The target is PrtN, a pyocin activator protein from Pseudomonadota, and the binder is an antibody Fv.

Target sequence: MPRPARPASPAPDTPPSTTVTALLAQHGAAVVPLEAVRESLFAHLSRDVFKRRLLAGDFPLPVLRADDSQKAALGVHIDDLAAFIDARRAEAQKELAQIMR

Starting design: VH: EVQLQQSGTVLARPGASVKMSCEASGYTFTNSIIHWLKKRPGQGLEWIGTIMVEFGLTSYNQRFKGKAKLTAVTSTSTAYMELSSLTNEDSAVYYCTRSGLNPETRGLMAYWGQGTTLTVSS VL: DIQMTQTTSSLSASLGDRVTISCRASQDVKNKLTWYQQKPDGTVKLLIYYASKLYSGVPSRFSGSGSGTDYSLTISNLEQEDVANYFCQQRLDGTFTFGGGTKLEIK

Computed backbone of the complex, before any changes:
Amino acid sequence: MPRPARPASPAPDTPPSTTVTALLAQHGAAVVPLEAVRESLFAHLSRDVFKRRLLAGDFPLPVLRADDSQKAALGVHIDDLAAFIDARRAEAQKELAQIMR
Amino acid sequence: EVQLQQSGTVLARPGASVKMSCEASGYTFTNSIIHWLKKRPGQGLEWIGTIMVEFGLTSYNQRFKGKAKLTAVTSTSTAYMELSSLTNEDSAVYYCTRSGLNPETRGLMAYWGQGTTLTVSS
Amino acid sequence: DIQMTQTTSSLSASLGDRVTISCRASQDVKNKLTWYQQKPDGTVKLLIYYASKLYSGVPSRFSGSGSGTDYSLTISNLEQEDVANYFCQQRLDGTFTFGGGTKLEIK
């Protein structure tokens, strides 16, 4: 079900929305459980290794709960996942630009 | 002025368990990652494990799985480490350290407690 | 485990000197290398992170360098308050291992 559009405060014409759109289609939720994040982006890491590296700051991913309950699942907001992916893309584009000069 | 106050010296017998504490002040405890370290004379520091205190998410050095258990109580701003099945190899000074939640600083042990000395003897 | 080696266990120098403390890793730690200072009273301060970035509030006479397996901490214009134990720490892949330390004394 689509949300009503907000009046845009448009400045950027870049497509961060394509990354958010793809992630939303994949996960169906605004907060993605940690195991789903691992399976999607870090499948080469075991659950223990993913958790260890997350805690050590290897991934710039804020962790949150969906509500205040200590039993609520831990996850990552989809905007933060998109920002992570977009940052990796930007770094790759920068490296490509340096090679092509 | 972030401070980490650790519990006092412990004398224990082999086979016992001990639970030591690390009380935070001067900052919001829930925005903390607490690391626990072991220091024996003549040896370098050893990492035991790490806890993200808001969520209770933990990671352990494989050598300390089953030996150490990390918990936290946010209402008292206190992290705990329990060591079980003590042997004389567990005699050491134990430190708690803190880093923040920002990914850039998350693995940096910027604040250190004063240490808790554990002596295990028969 | 990644072994961190500081082959020099103690070092004597004069006020105003430039000293360099070395730390070697058993494998590439990809600049995830941190330097700490432990004062004689036991207090520990973080000095350098990511091999070369100066932590907030640390005097600029401290600097870090190196890459791969070989890293260094340099203290220029040595001062009396620099009497301390200096140790390195790697944090590759979320594991933490520490060097044995180098004690710096003023002669």
């Amino acid at each position: 079900m689509p949300r009503p559009a907000r009046p845009a405060s448009p400045a950027p014409d870049t497509p961060p929305s394509t990354t958010v759109t793809a992630l939303l289609a994949q996960h169906g939720a605004a907060v993605v459980p940690l195991e789903a994040v691992r399976e999607s982006l870090f499948a080469h890491l075991s659950r223990d290794v993913f958790k260890r590296r997350l805690l050590a700051g290897d991934f710039p991913l804020p962790v949150l709960r969906a509500d205040d309950s200590q039993k609520a699942a831990l996850g990552v907001h989809i905007d933060d996942l998109a920002a992570f992916i977009d940052a990796r893309r930007a770094e790759a584009q920068k490296e490509l630009a340096q090679i092509m000069r | 002025e972030v401070q980490l106050q650790q519990s006092g010296t412990v004398l224990a017998r082999p086979g016992a368990s001990v639970k030591m504490s690390c009380e935070a002040s001067g900052y919001t405890f829930t925005n903390s990652i607490i690391h626990w370290l072991k220091k024996r004379p003549g040896q370098g520091l050893e990492w035991i494990g790490t806890i993200m205190v808001e969520f209770g998410l933990t990671s352990y050095n494989q050598r300390f799985k089953g030996k150490a258990k990390l918990t936290a109580v946010t209402s008292t701003s206190t992290a705990y480490m329990e060591l079980s099945s003590l042997t004389n190899e567990d005699s050491a000074v134990y430190y708690c350290t803190r880093s923040g939640l920002n990914p850039e600083t998350r693995g940096l042990m910027a604040y250190w407690g004063q240490g808790t000395t554990l002596t295990v003897s028969s | 485990d990644i072994q961190m080696t500081q082959t020099t266990s103690s070092l004597s120098a004069s006020l105003g000197d430039r000293v360099t403390i070395s730390c070697r890793a058993s494998q590439d730690v990809k600049n995830k290398l941190t330097w700490y200072q432990q004062k004689p009273d036991g207090t520990v301060k973080l000095l350098i992170y990511y091999a070369s970035k100066l932590y907030s509030g640390v005097p600029s006479r401290f600097s870090g360098s190196g890459s791969g397996t070989d890293y260094s901490l340099t203290i220029s214009n040595l001062e009396q308050e620099d009497v301390a134990n200096y140790f390195c720490q790697q944090r590759l892949d979320g594991t933490f291992t520490f060097g044995g330390g180098t004690k710096l004394e003023i002669k």

The site centers on a helical stretch of the target from Lys51 to Ala56 and the following loop through Arg65, with Leu34, Asp48 and Leu74 nearby. Numbering is sequential along each chain; binder residues are marked VH or VL, and unmarked residues are the target's. All structures and outcomes here are computed, not measured. Each round is compared with the parent, the best design so far.

The first round changes VH Gly107 to Val in CDR-H3, where the glycine grazes Ala56. The mutation greatly weakens predicted binding. No reliable pose emerges, possibly because a branched side chain cannot fit so near the helix end.

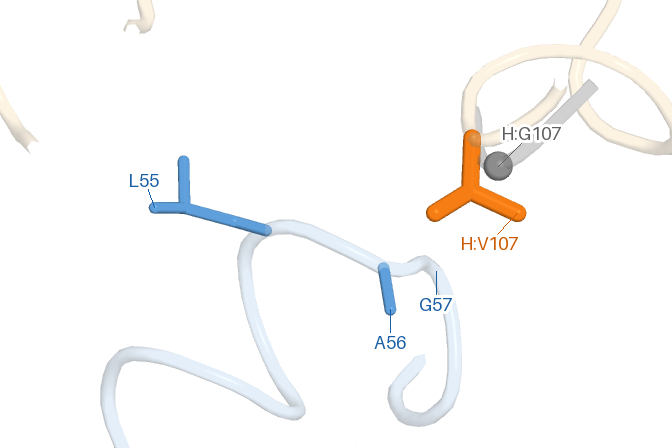
VH Gly107 to Val, overlaid on the parent's pose near Leu55, Ala56 and Gly57, with the old side chain gray, the new one orange and target residues blue. Dashes in these pictures mark polar contacts in a single prediction; a bond that most other predictions lack is treated as absent in the text.

The next round pairs VH Leu57 to Phe with VL Asp93 to Asn. The CDR-H2 leucine rests against Lys51, Leu55 and Leu74; the CDR-L3 aspartate forms a salt bridge with Arg53 and a backbone hydrogen bond to Arg52, but lies near the like-charged Asp58. This variant is a far weaker predicted hit than the parent. Its placement is uncertain, and either added bulk or lost charge could be responsible.

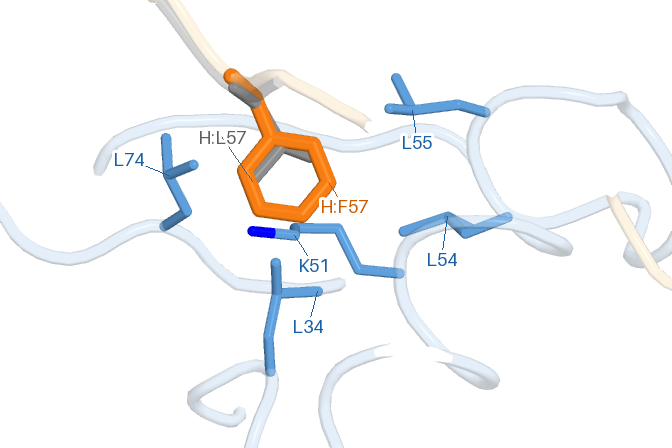
VH Leu57 to Phe, overlaid on the parent's pose near Lys51, Leu55 and Leu74.

VH Leu57 to Trp then alters the same contact with Lys51, Leu55 and Leu74 on its own. Predicted affinity falls sharply. The complex is not confidently modelled, suggesting that the indole fits poorly where leucine sits.

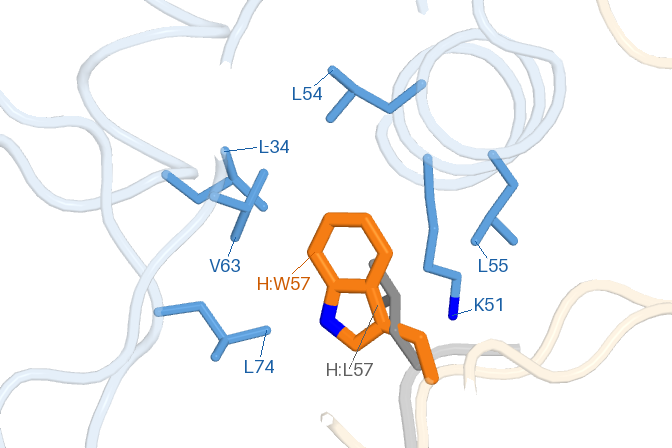
VH Leu57 to Trp, with Lys51, Leu55 and Leu74.

VH Asn31 to Gln in CDR-H1 comes with VH Ser99 to Gly in CDR-H3; neither original residue steadily touches the target. The pair appears to improve predicted binding and becomes the parent. VH Gln31 hydrogen-bonds to the Val63 backbone, plausibly through its longer reach, while VH Gly99 makes no steady contact. Contacts from VH Thr50 to Leu55, VH Pro103 to Pro60 and VH Arg106 to Leu54 lapse. Neither mutation can be credited alone.

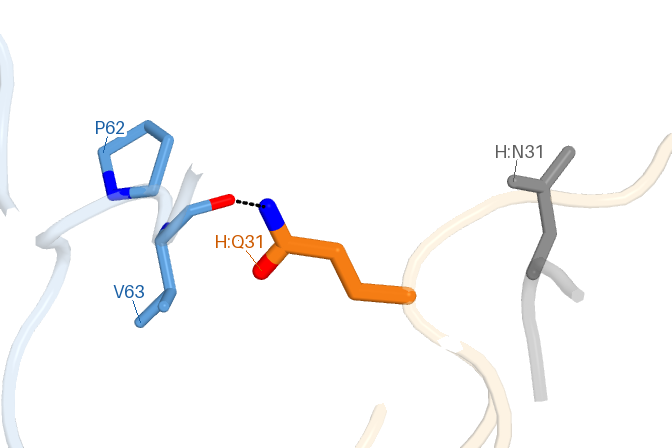
VH Asn31 to Gln, with Pro62 and Val63.

VH Gln31 to Asn, replacing that hydrogen-bond partner of Val63, accompanies VH Ile33 to Phe, at a CDR-H1 position lying against Leu55. Grafting both onto the parent greatly loosens its predicted grip. No dependable pose results; the shorter amide may fall short, or the ring may crowd Leu55.

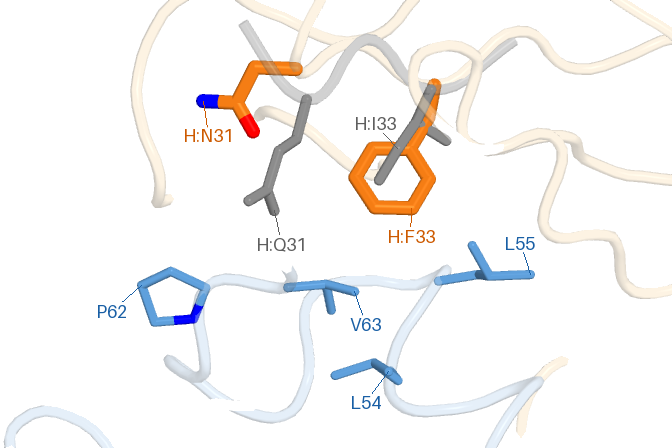
VH Ile33 to Phe and VH Gln31 to Asn, overlaid on the parent's pose near Leu55, Pro62 and Val63.

VH Leu57 to Gln places a polar group where leucine meets Lys51, Leu55 and Leu74. It markedly weakens predicted binding, leaving the pose unresolved. Since tryptophan also fares badly, the position probably needs both nonpolar character and moderate size.

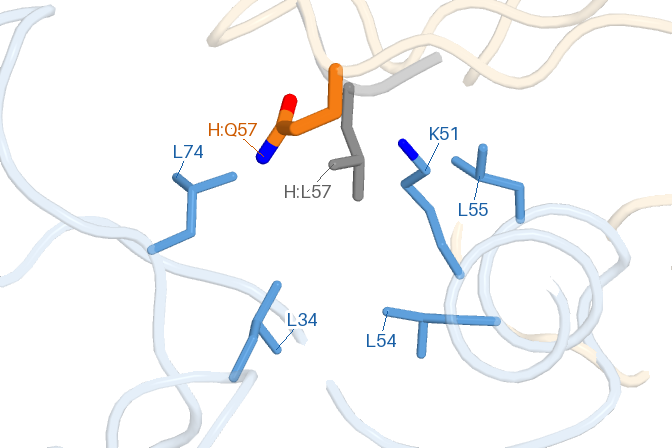
VH Leu57 to Gln, overlaid on the parent's pose near Lys51, Leu55 and Leu74.

VH Leu57 to Asn, at the same patch, is combined with VL Thr95 to Val, where the CDR-L3 threonine leans on Arg52. The variant is a much weaker predicted hit and cannot be placed reliably. An amide in the nonpolar patch could account for this, so the valine's effect is unknown.

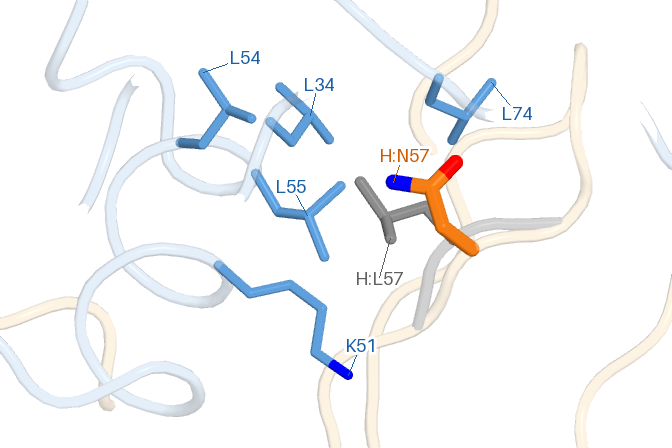
VH Leu57 to Asn, overlaid on the parent's pose near Lys51, Leu55 and Leu74.

The following round makes VH Phe55 to Tyr and VL Arg91 to Asn. The CDR-H2 phenylalanine covers Val63, Leu64, Arg65 and Leu74, with a backbone hydrogen bond to Arg65; the CDR-L3 arginine bonds to the Ala56 backbone. Predicted affinity falls. VH Tyr55 retains the packing without the hydrogen bond, and VL Asn91 only brushes Ala56 and Asp58. Asparagine is probably too short here, though either change may contribute.

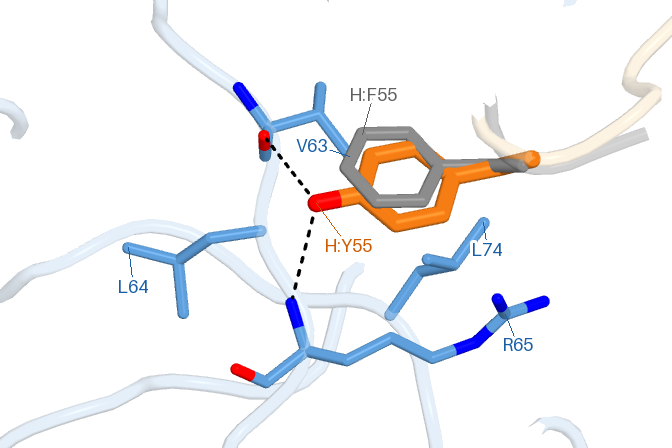
VH Phe55 to Tyr, with Val63, Leu64, Arg65 and Leu74.

VH Thr58 to Gly alters a CDR-H2 residue whose backbone hydrogen-bonds to Lys51. It appears to impair predicted binding severely, and no trustworthy pose remains. Glycine could form the same bond, so threonine's branched side chain may serve to hold the backbone in position.

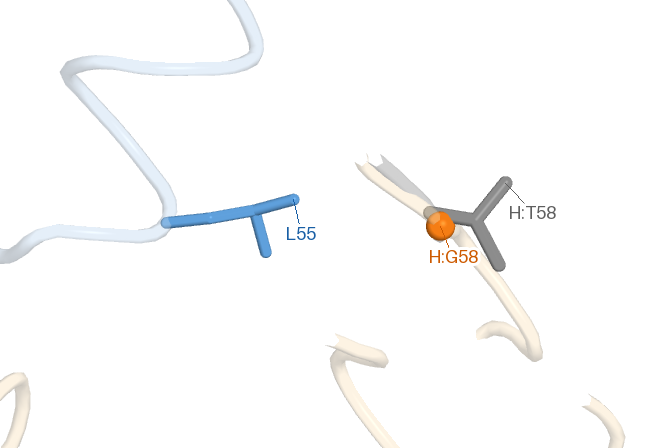
VH Thr58 to Gly, overlaid on the parent's pose near Leu55.

VH Thr58 to Ser revisits that Lys51 contact alongside VH Met52 to Gln, whose CDR-H2 methionine lies on Leu55. Adding both to the parent loosens its predicted grip. The pose is again uncertain, which could reflect lost branching, a polar group against Leu55, or both.

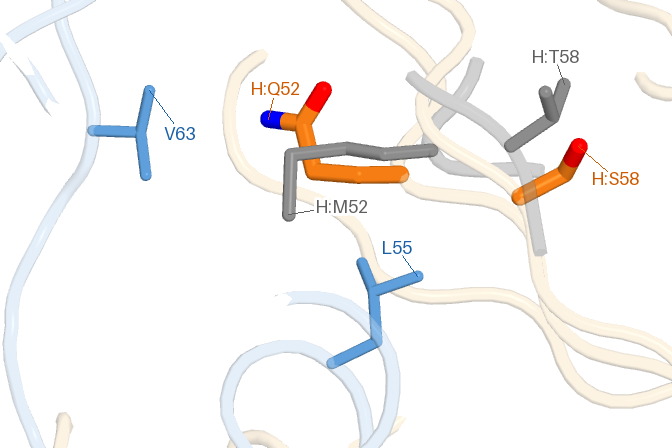
VH Thr58 to Ser and VH Met52 to Gln, with Leu55 and Val63.

VH Ile33 to Val shortens a side chain touching Leu55, while VH Leu108 to Asn changes a CDR-H3 residue with no steady target contact. Together they strengthen predicted binding and are carried forward. VH Val33 only skims Leu55 and VH Asn108 stays clear, but VH Pro103 regains Pro60, and VH Arg106 packs against Leu55 and again bonds to the Leu54 backbone. CDR-H3 may settle better, through either mutation.

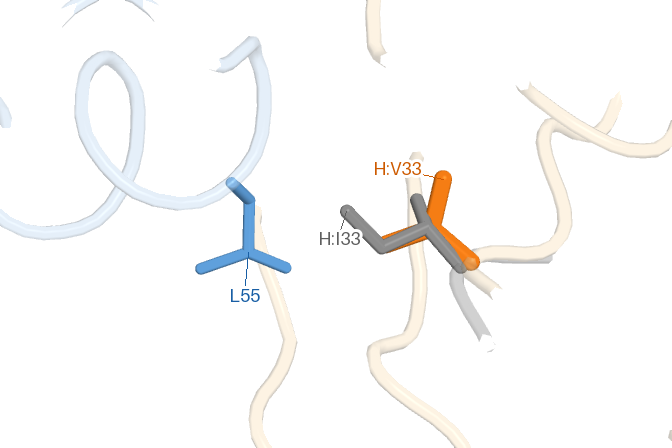
VH Ile33 to Val, with Leu55.

VH Thr50 to Leu is paired with VH Arg106 to Tyr. The CDR-H2 threonine grazes Leu55; the arginine bonds to the Leu54 backbone and lies along Leu55, Ala56 and Gly57. The result is a far weaker predicted hit, with no settled pose. Arginine suits the exposed carbonyls at a helix end, so its loss is a plausible cause, as is the larger VH Leu50.

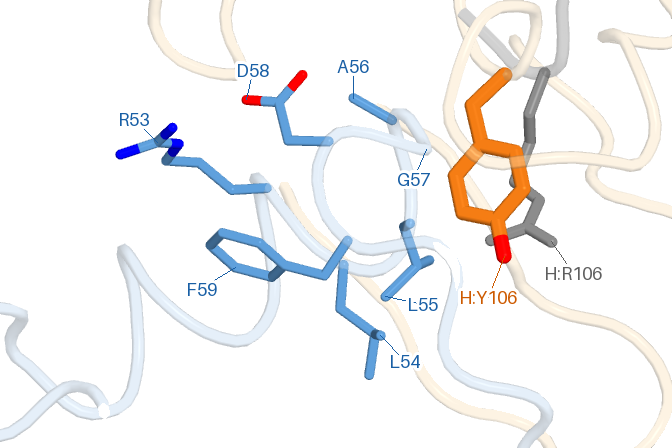
VH Arg106 to Tyr, overlaid on the parent's pose near Leu54, Leu55, Ala56 and Gly57.

VH Leu57 to Trp returns with VL Thr95 to Gly, replacing residues that touch Lys51 and Leu55, and Arg52, respectively. Predicted affinity drops steeply, and the binder has no reliable placement. Tryptophan alone does likewise in the starting design, so little can be inferred about the glycine.

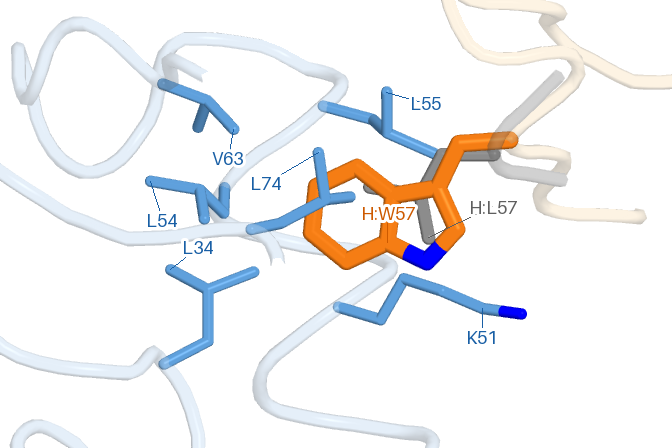
VH Leu57 to Trp, with Lys51, Leu55 and Val63.

VH Thr50 to Ile enlarges the residue that lightly touches Leu55. It appears to impair predicted binding. The pose shifts: VH Ile50 meets Leu96, while VH Leu57 leaves Lys51, VH Arg106 leaves Gly57, and VL Arg91 loses a salt bridge with Asp58. A larger side chain probably does not fit the original arrangement.

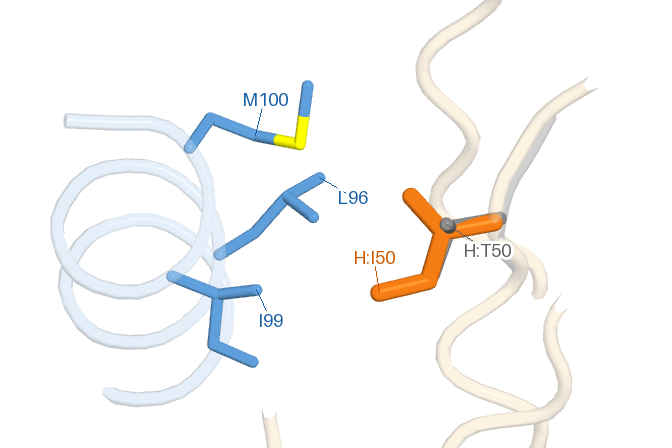
VH Thr50 to Ile, with the parent overlaid on the new pose near Leu96, Ile99 and Met100.

VH Phe29 to Ser changes a CDR-H1 residue without steady target contact. Grafting it onto the parent improves the predicted grip, and it is retained. The serine makes no steady contact either, but VH Pro103 gains Leu61 and VL Asp93 forms a salt bridge with Arg52, while VH Arg106 leaves Gly57. The effect seems indirect, perhaps a rearrangement of the loops.

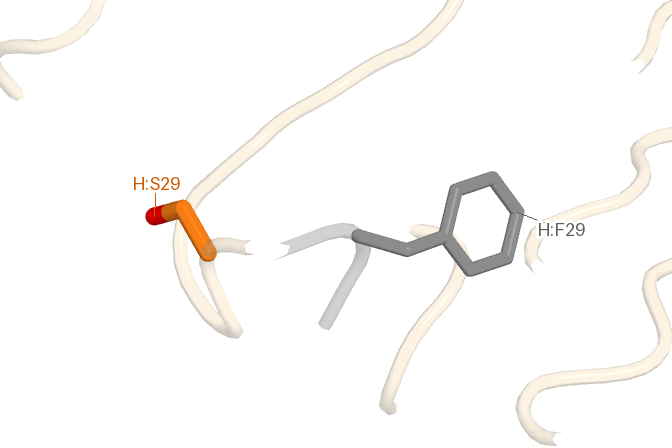
VH Phe29 to Ser, with the parent overlaid on the new pose and no target residue near enough to draw.

VL Phe96 to Met replaces a CDR-L3 ring resting on Ala56. It leaves predicted binding about as it is, and the parent stands. Methionine barely reaches Ala56; VH Arg106 regains Gly57 but loses its bond to the Leu61 backbone, and VH Gln31 and VH Pro103 stop packing against Val63 and Leu61, respectively. These contacts do not clearly explain the unchanged outcome.

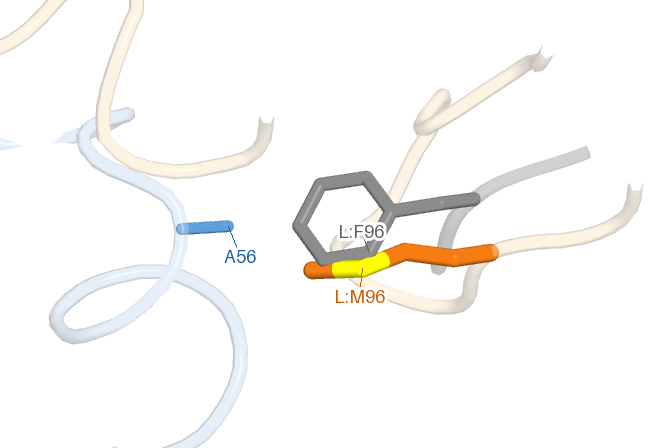
VL Phe96 to Met, with Ala56.

The best design carries VH Phe29 to Ser, Asn31 to Gln, Ile33 to Val, Ser99 to Gly and Leu108 to Asn. It has a confidently modelled interface and far better predicted binding than the start.

Final design: VH: EVQLQQSGTVLARPGASVKMSCEASGYTSTQSVIHWLKKRPGQGLEWIGTIMVEFGLTSYNQRFKGKAKLTAVTSTSTAYMELSSLTNEDSAVYYCTRGGLNPETRGNMAYWGQGTTLTVSS VL: DIQMTQTTSSLSASLGDRVTISCRASQDVKNKLTWYQQKPDGTVKLLIYYASKLYSGVPSRFSGSGSGTDYSLTISNLEQEDVANYFCQQRLDGTFTFGGGTKLEIK

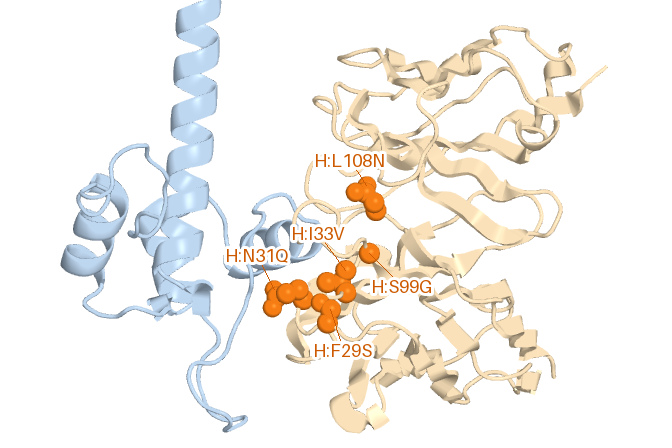
The final complex, with the target pale blue, the binder pale orange and side chains differing from the start as orange spheres.

Against this target, the predictions favor nonpolar coverage of Leu55 by VH Met52 and VH Leu57, and an aromatic VH Phe55 across Val63, Leu64, Arg65 and Leu74. Long polar side chains engage the target backbone: VH Gln31 at Val63, VH Arg106 at Leu54 and Leu61, and VL Arg91 at Ala56. Opposite charges pair VL Asp93 with Arg52, VL Lys32 and VL Arg91 with Asp58, and VH Lys65 with Asp48, though several of these roles are not tested in isolation.

The predictions also favor threonine at VH 58 and glycine at VH 107, whose backbones bond to Lys51 and Ala56, and small residues at VH 29 and probably VH 33. VL 96 tolerates phenylalanine or methionine. They disfavor aromatic or amide side chains at VH 57 and added bulk at VH 50 or VH 107.